# Reading an antibody interface with a DUF5405 domain-containing protein

The target is a DUF5405 domain-containing protein: MKIDIGNYRIISDERQFIIQSIGYVTESKVTKKENIGKEKTKNLAYYTSFKNALKYLANKIVLDNDDIKIIMDKLNELERKIDNMEGKHYGRK

The starting antibody Fv has this sequence: VH: QITLKESGPTLVKPTQTLTLTCTVSGFSLTSNNVHWIRQPPGKALEWLGVIYFDGHANYNAAFMSRLTITKDNSKNQVVLTMNNMDPVDTATYYCARGDGDETAFFYWGQGTLVTVSS VL: DIQMTQSPSSLSASVGDRVTITCKASQDIQESVAWYQQKPGKAPKLLIYDAYKRNTGVPDRFSGSGYGTDFTFTISSLQPEDIATYFCQQDHNPPLTFGQGTKLEIK

Folding the sequences together gives this model.
């Protein structure tokens, strides 16, 4: 399972839900050219409950933004993505 | 201006419970995660756990049976509780935080040495 | 758990020398390595994060590189105040883990 909102992602494995910050390798004096543009991730938090992982991400959206319209747009996008996933059952964990 | 400072007892007897307090300043616990790390004398650092800005904690499995991390957002305090202390738990204990989504430890407390002996 | 194997465990060098320390991760951690300096009785100080980015106020002589599993930390011209223990840390996955350290001495 994978949900992307802005620079953040929720993924799941067999045991847990992981909130990631997503970025990309950029050019630097020491970066091998073959690595430029590759996705890089930082795992920010781990939860055994999807609900708690969603709460973390929702709180992160609120904390990261000063503009209520931007916050609401991102929260509505998240809600729509969750609704689309309701037609597919999440794996029992 | 961002600071973290560990406080608590410096001597604990075997089997006793250690309680350490990390007092923070210059940032909010409602928007930042705080970690506990320890360093036995002359040895490598060991990550103990983290309390997330939302109040949930995640622990190193090696310690999770006897470790609890809690916080009080209004008092700017993060509390580490470790049960059943043993002489091998003698270490300098640090609280630390990242910087935004950067998870490396940009800010450290000065550390407090806890000695576990009879 | 991700193991960070650091080498060498100790190193003697002269002022002005180029010093290189390596760290190997037991699995792919992309660029998620940090390097710290620790002087006796002090908390660690972050020098390098994301393999190559210098923290604020860190002199240009400190640098890092690597991707995946093999990482290098370099002091281009050793200064007297650089006497310390240096260690790597992965911040890719919990439990967060540290290298055992390299004690740097000046001859």

Every structure and outcome here is a computer prediction, untested by experiment.

## The heavy chain beside Y47 and the target's helical surface

The first design makes the replacement H:S31K. (H: and L: mark the heavy and light chains, target residues have no prefix, and each chain is numbered sequentially.) The binder bearing it is predicted to stick about as well as the template, the best design so far. Serine and lysine both rest against L63 from CDR-H1, and the new charge finds no partner. The starting Fv remains the template.

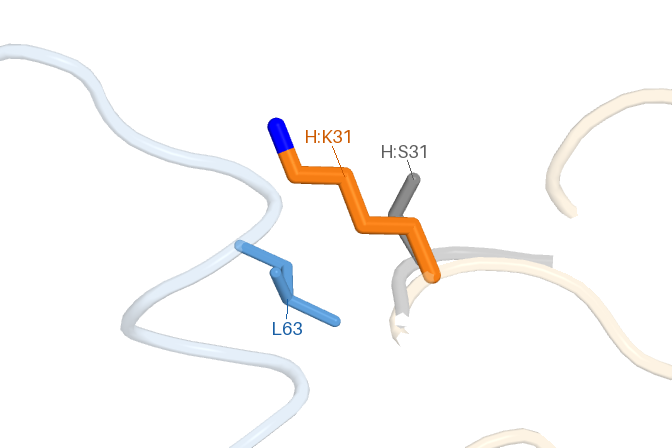
H:S31K beside L63, with the old side chain in gray, the new one in orange and the target in blue. Dashes in these pictures mark polar contacts in a single prediction; the discussion ignores those that don't recur across predictions.

H:D54W would, on this prediction, make binding weaker. In CDR-H2, tryptophan keeps the aspartate's packing and hydrogen bond with Y47 and also reaches N52, K55 and Y56. However, H:Y52 loses its hydrogen bond to the Y46 backbone, so the large ring may gain its contacts at a neighbor's expense.

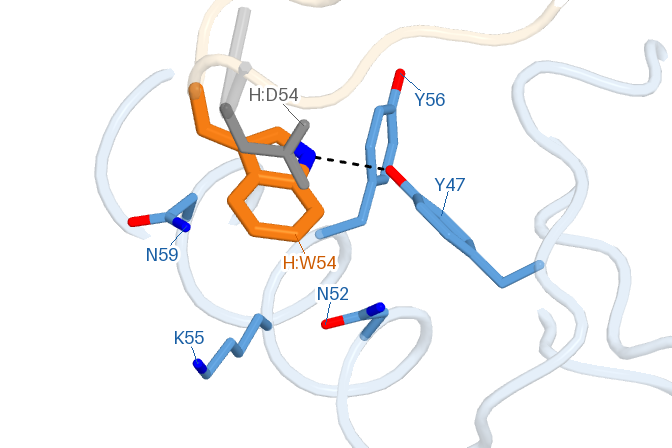
H:D54W among Y47, N52, K55, Y56 and N59.

The design with H:D54Y and L:N93I is predicted to bind worse than the template. Tyrosine leaves Y47 for K55 and N59. In CDR-L3, isoleucine's nonpolar side chain cannot make the asparagine's hydrogen bonds to N43 and Y46, and only grazes them. Either replacement could be responsible.

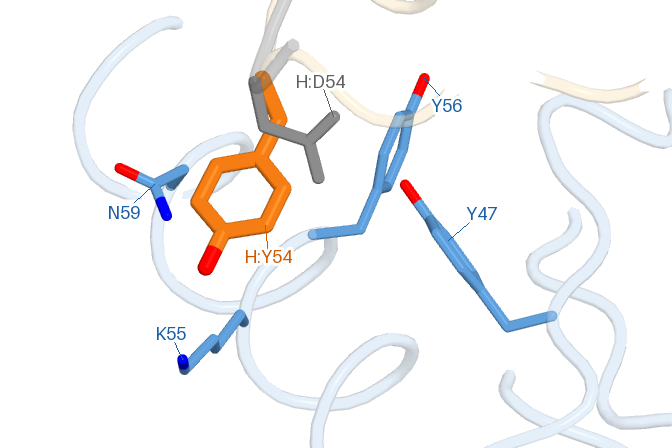
H:D54Y with Y47, K55, Y56 and N59.

For H:D54F, H:D101E and L:H92N together, the computed verdict is greatly weakened binding. In the template, H:D54 bonds to Y47 and the L:H92 backbone to N43. H:D101, in CDR-H3, nestles against Y8, S21 and L44, with a hydrogen bond to Y8 and a salt bridge to K60. The new design cannot be placed reliably on the target, so its contacts are unknown.

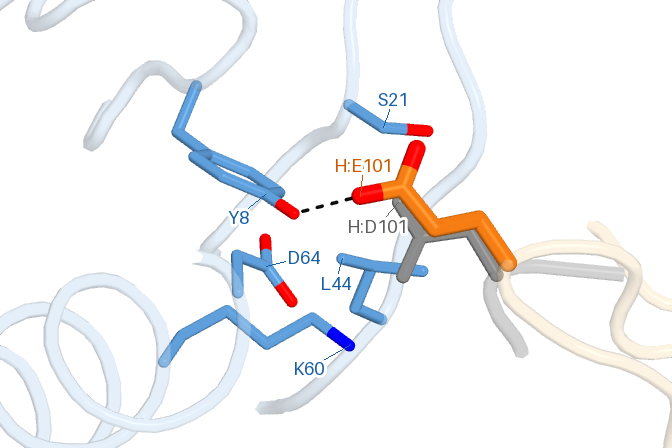
H:D101E with Y8, S21, L44, K60 and D64.

## CDR-H2 and the acidic residues around K42

Consider H:Y52G with L:D50S. The pair leaves predicted binding about the same, and the template stays. Glycine gives up packing against A45, Y47 and Y56 and the bond to the Y46 backbone, while serine in CDR-L2 gives up salt bridges to K40 and K42. New hydrogen bonds may compensate, including H:N58 to the Y46 backbone and H:T103 to K42.

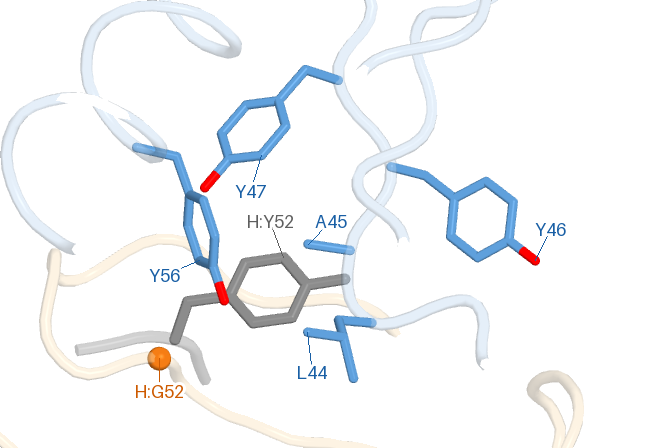
H:Y52G facing L44, A45, Y46, Y47 and Y56.

The binder bearing H:H56F, H:E102D and L:N93D is expected to stick about as well as the template, and is not kept. Phenylalanine lies against Y47 as histidine does, and L:D93 preserves the hydrogen bonds to N43 and Y46. The shorter H:D102 loses the K42 salt bridge, while H:D101 gains a hydrogen bond to S21.

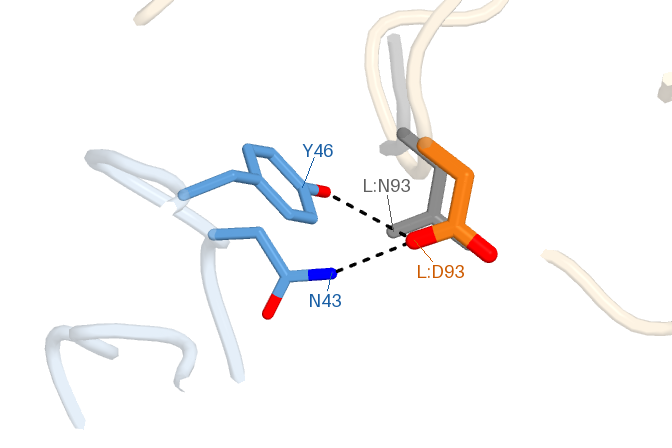
L:N93D beside N43 and Y46.

Combining H:F53Y, H:D54L and L:D91S would make predicted binding stronger. Tyrosine keeps the ring against Y56, N59 and L63 and adds hydrogen bonds to the backbone of Y56 and K60. Leucine trades the Y47 contacts for packing against K55 and Y56, while L:S91 drops a salt bridge to K42. A better fit to the helix plausibly explains the gain, though no replacement is tested alone here. All three enter the template.

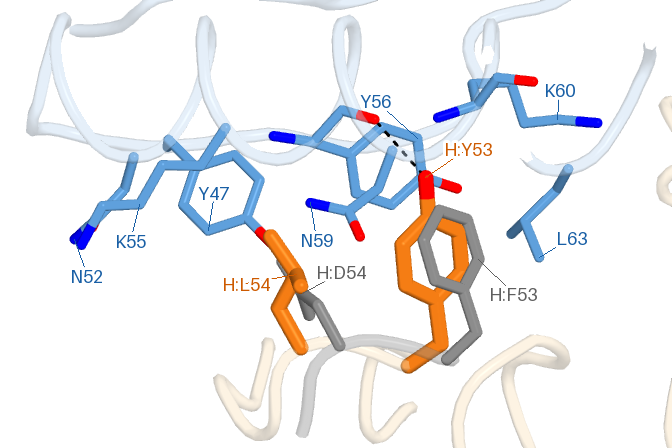
H:F53Y and H:D54L with Y47, K55, Y56, N59, K60 and L63.

According to the prediction, the design with H:T30K, H:E102K and L:D50S binds worse than this template. Either residue at H:30 only brushes L63. The other replacements both remove salt bridges to K42, which has already lost L:D91 as a partner. Stripping acids from around this lysine while adding positive charge is a likely cost.

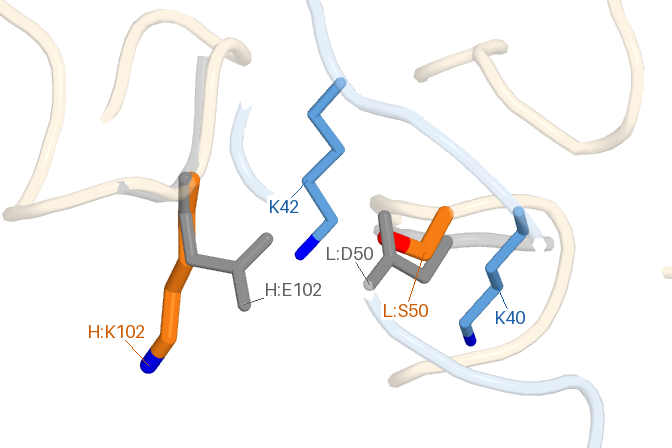
L:D50S and H:E102K near K40 and K42.

## The heavy-chain loops around Y56, K60 and L63

With H:T30S, H:L54F and H:D101H, the call is much weaker predicted binding. No dependable bound structure emerges. H:T30 hardly meets the target, so suspicion falls on exchanging the leucine against K55 and Y56 for a ring, or on removing the acid that pairs with K60.

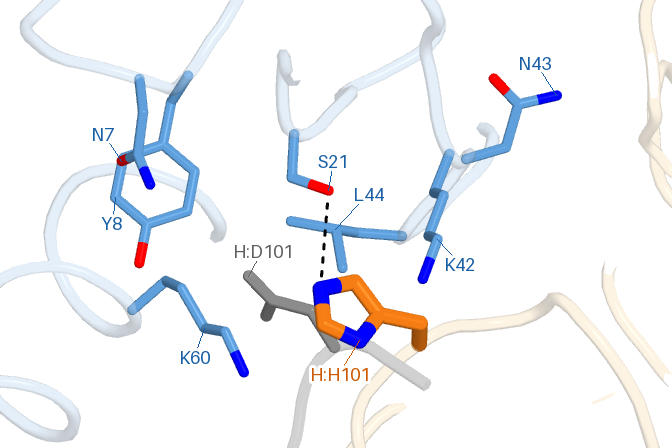
H:D101H with target residues including Y8, S21, L44 and K60.

Now take H:Y53H with L:K53N. The pair badly hurts predicted binding, and the resulting arrangement is too uncertain to read. Removing L:K53 from beside the similarly charged K40 ought to ease repulsion. That points tentatively to histidine being a poor substitute for the tyrosine against the helix.

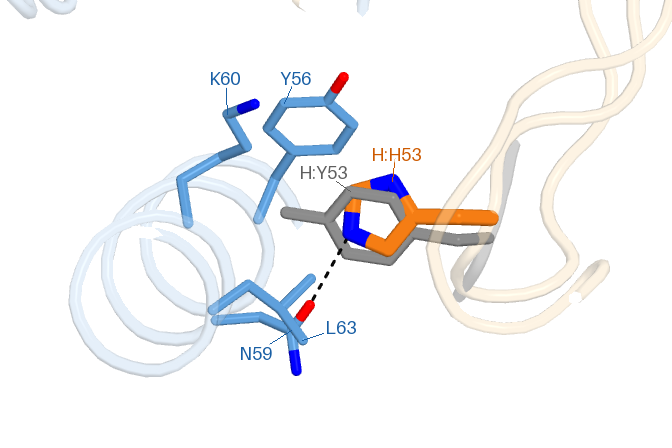
H:Y53H with Y56, N59, K60 and L63.

The binder bearing H:Y53W alone is predicted to stick far worse than the template. Tryptophan covers Y56, N59, K60 and L63 and bonds to Y56, but tyrosine's bonds to the helix backbone disappear. So do the hydrogen bonds from H:N33 to Y56 and from H:H56 to Y47. This site seems to depend on precise ring shape and polar geometry more than on ring area.

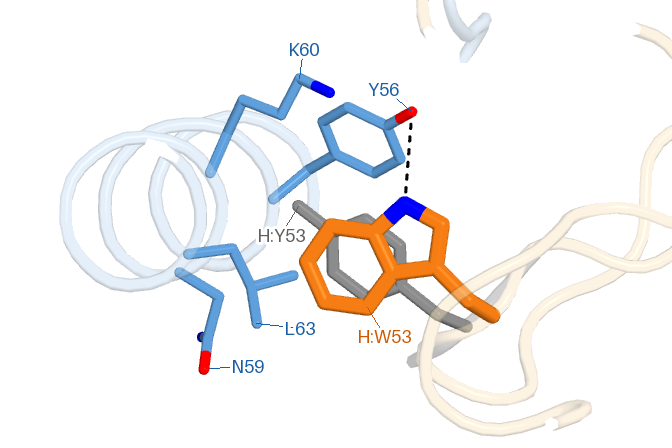
H:Y53W with Y56, N59, K60 and L63.

H:S31V with H:Y52W would make modelled binding much weaker. The template's serine touches L63, and its tyrosine sits against A45, Y47 and Y56. Tryptophan may be too large for that space, but without a trustworthy structure the valine cannot be ruled out.

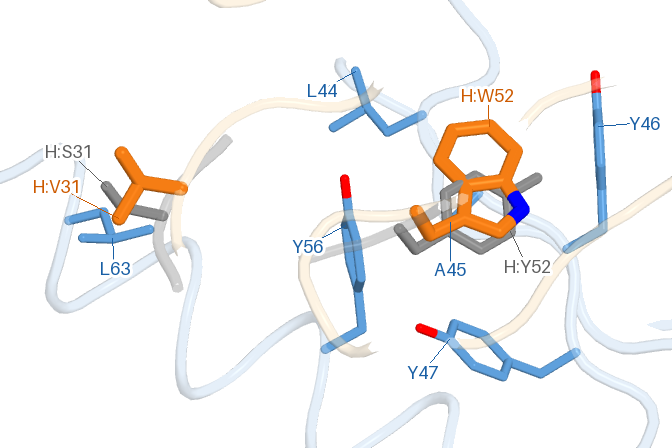
H:Y52W and H:S31V with L44 through Y47, Y56 and L63.

## CDR-L3 along the strand from K42 to Y46

The design with L:N93D and L:P94M is predicted to bind better than the template. Aspartate keeps the hydrogen bond to Y46, though in this model not the one to N43. Methionine packs against Y46 as proline does and adds a bond to it through its own backbone, while H:N58 gains a bond to the Y46 backbone. Proline has no backbone NH to donate, which may be why replacing it suits this spot, although the two effects are not separated. Both replacements are carried forward.

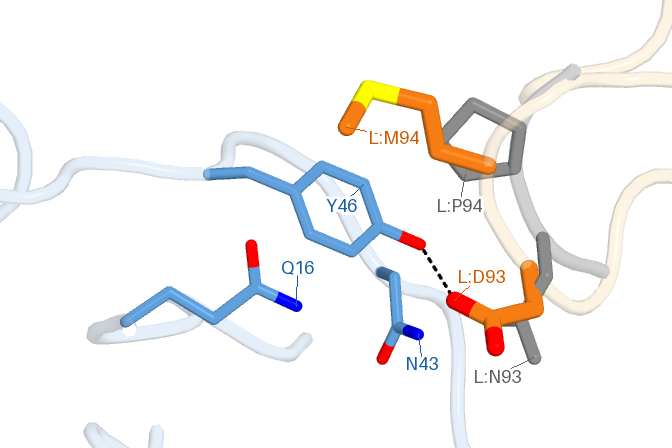
L:N93D and L:P94M with Q16, N43 and Y46.

For the reversal L:S91D, the computed verdict is essentially unchanged binding, so serine stays. Aspartate restores the K42 salt bridge where serine has no lasting contact, but the bonds from H:N58 to Y46 and from H:D101 to S21 vanish. This suggests that the earlier gain involving L:D91S comes mainly from its heavy-chain companions.

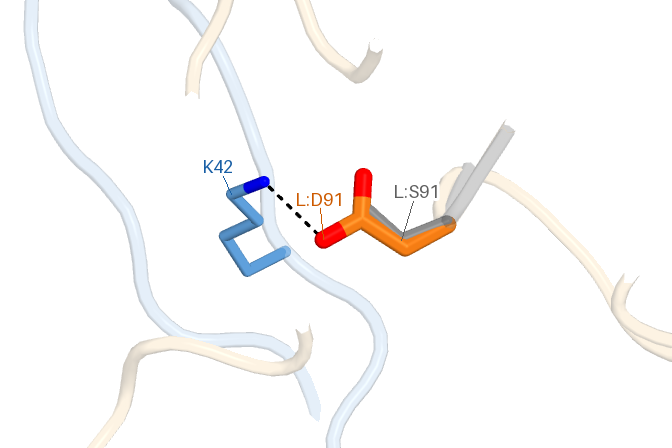
L:S91D beside K42.

## Where the target's strands meet its helical surface

Turn to H:Y52L. It helps predicted binding and joins the template. Leucine keeps the packing against A45, Y47 and Y56 but cannot make tyrosine's bond to the Y46 backbone. H:H56 now makes such a bond, H:N58 settles against Y46 and H:Y53 against K60, although H:D101 loses some contact. A smaller hydrophobic side chain may let CDR-H2 seat more closely.

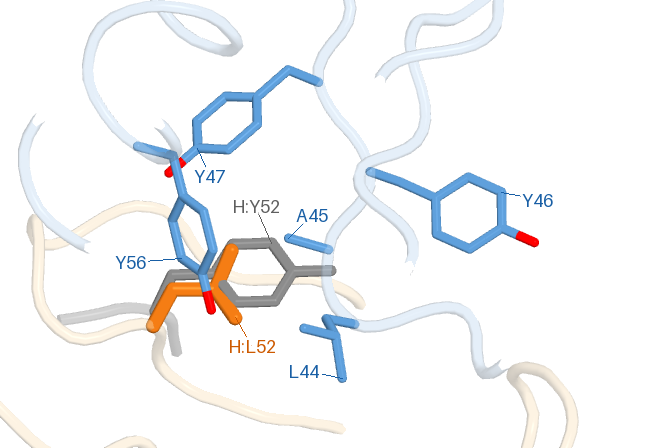
H:Y52L facing L44, A45, Y46, Y47 and Y56.

The binder bearing H:Y53F, H:H56Y and H:N58E is expected to stick far worse than the template. All three original residues hydrogen-bond to the target's backbone, H:Y53 at Y56 and K60 and the others at Y46. Disrupting that network is a plausible cause, but the modelled placement is too doubtful to confirm it.

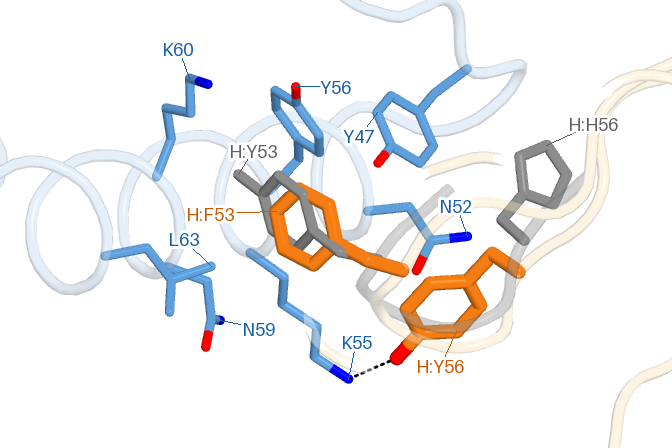
H:Y53F and H:H56Y with Y47, N52, K55, Y56, N59, K60 and L63.

On this prediction, H:N33D, H:L52F and H:L54D together would make binding far weaker. H:D33 loses the asparagine's hydrogen bond to Y56, and phenylalanine shifts its packing from Y47 to L44. H:D54 bonds to Y47 but abandons leucine's contacts with K55, Y56 and N59. Together they appear to loosen the hold on the helix.

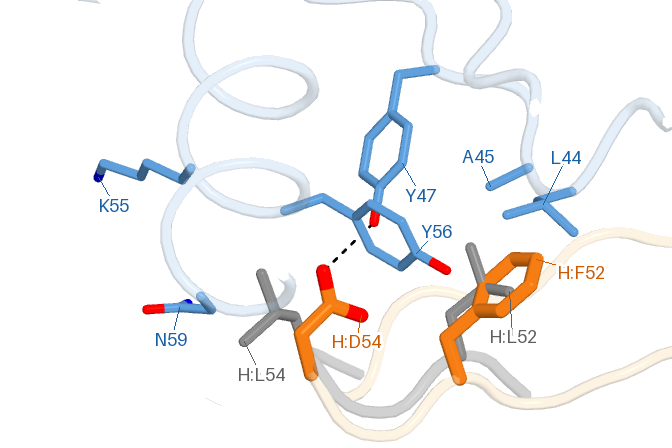
H:L52F and H:L54D with L44, A45, Y47, K55, Y56 and N59.

The design with H:D101S, L:Q30S and L:D93F is computed to bind far worse than the template. It removes the acid paired with K60, shortens the CDR-L1 residue that reaches K40 and the T41 backbone, and replaces a hydrogen-bond partner of N43 and Y46 with a nonpolar ring. No reliable structure is available to show which matters most.

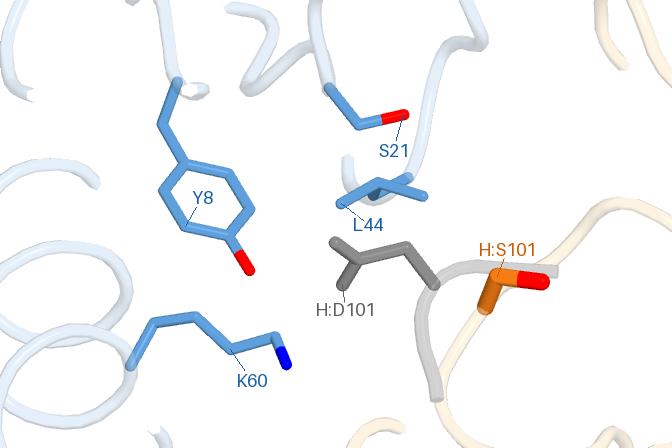
H:D101S, laid onto the template's pose, with Y8, S21, L44 and K60.

## The whole interface

The best design overall is the template as it stands after H:Y52L: VH: QITLKESGPTLVKPTQTLTLTCTVSGFSLTSNNVHWIRQPPGKALEWLGVILYLGHANYNAAFMSRLTITKDNSKNQVVLTMNNMDPVDTATYYCARGDGDETAFFYWGQGTLVTVSS VL: DIQMTQSPSSLSASVGDRVTITCKASQDIQESVAWYQQKPGKAPKLLIYDAYKRNTGVPDRFSGSGYGTDFTFTISSLQPEDIATYFCQQSHDMPLTFGQGTKLEIK

It differs from the start by H:Y52L, H:F53Y, H:D54L, L:D91S, L:N93D and L:P94M. It is predicted to bind far better, with a confidently modelled interface.

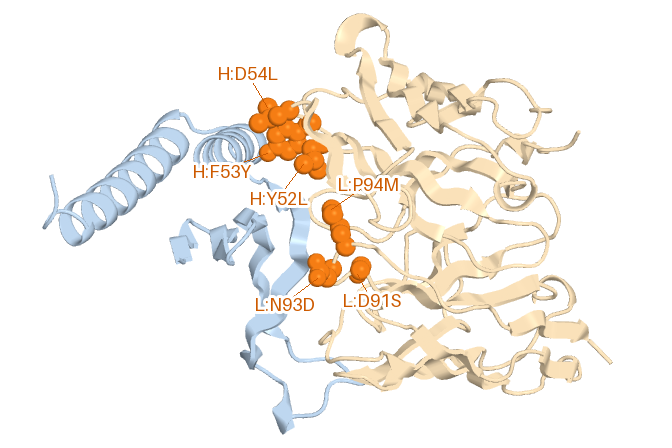
The final complex, with the target in pale blue, the binder in pale orange and the side chains that differ from the start as orange spheres.

Against Y47 and the helical surface from K55 to L63, the predictions favor tyrosine at H:53 flanked by leucines at H:52 and H:54. The best design surrounds these with hydrogen bonds, from H:N33 to Y56 and from H:H56 and H:N58 to the Y46 backbone. Beside N43 and Y46, the favored pairing is a small polar residue at L:93 with methionine at L:94. The predictions also favor keeping acids opposite the target's lysines: H:D101 for K60, and some partner for K42, such as H:E102 or L:D50.

They disfavor tryptophan at H:53 or H:54, each tested alone. On the less direct evidence of combined replacements, they also argue against other aromatic rings at H:54, tryptophan or phenylalanine at H:52, hydrophobic residues at L:93, replacing H:D101, and leaving K42 without an acidic partner.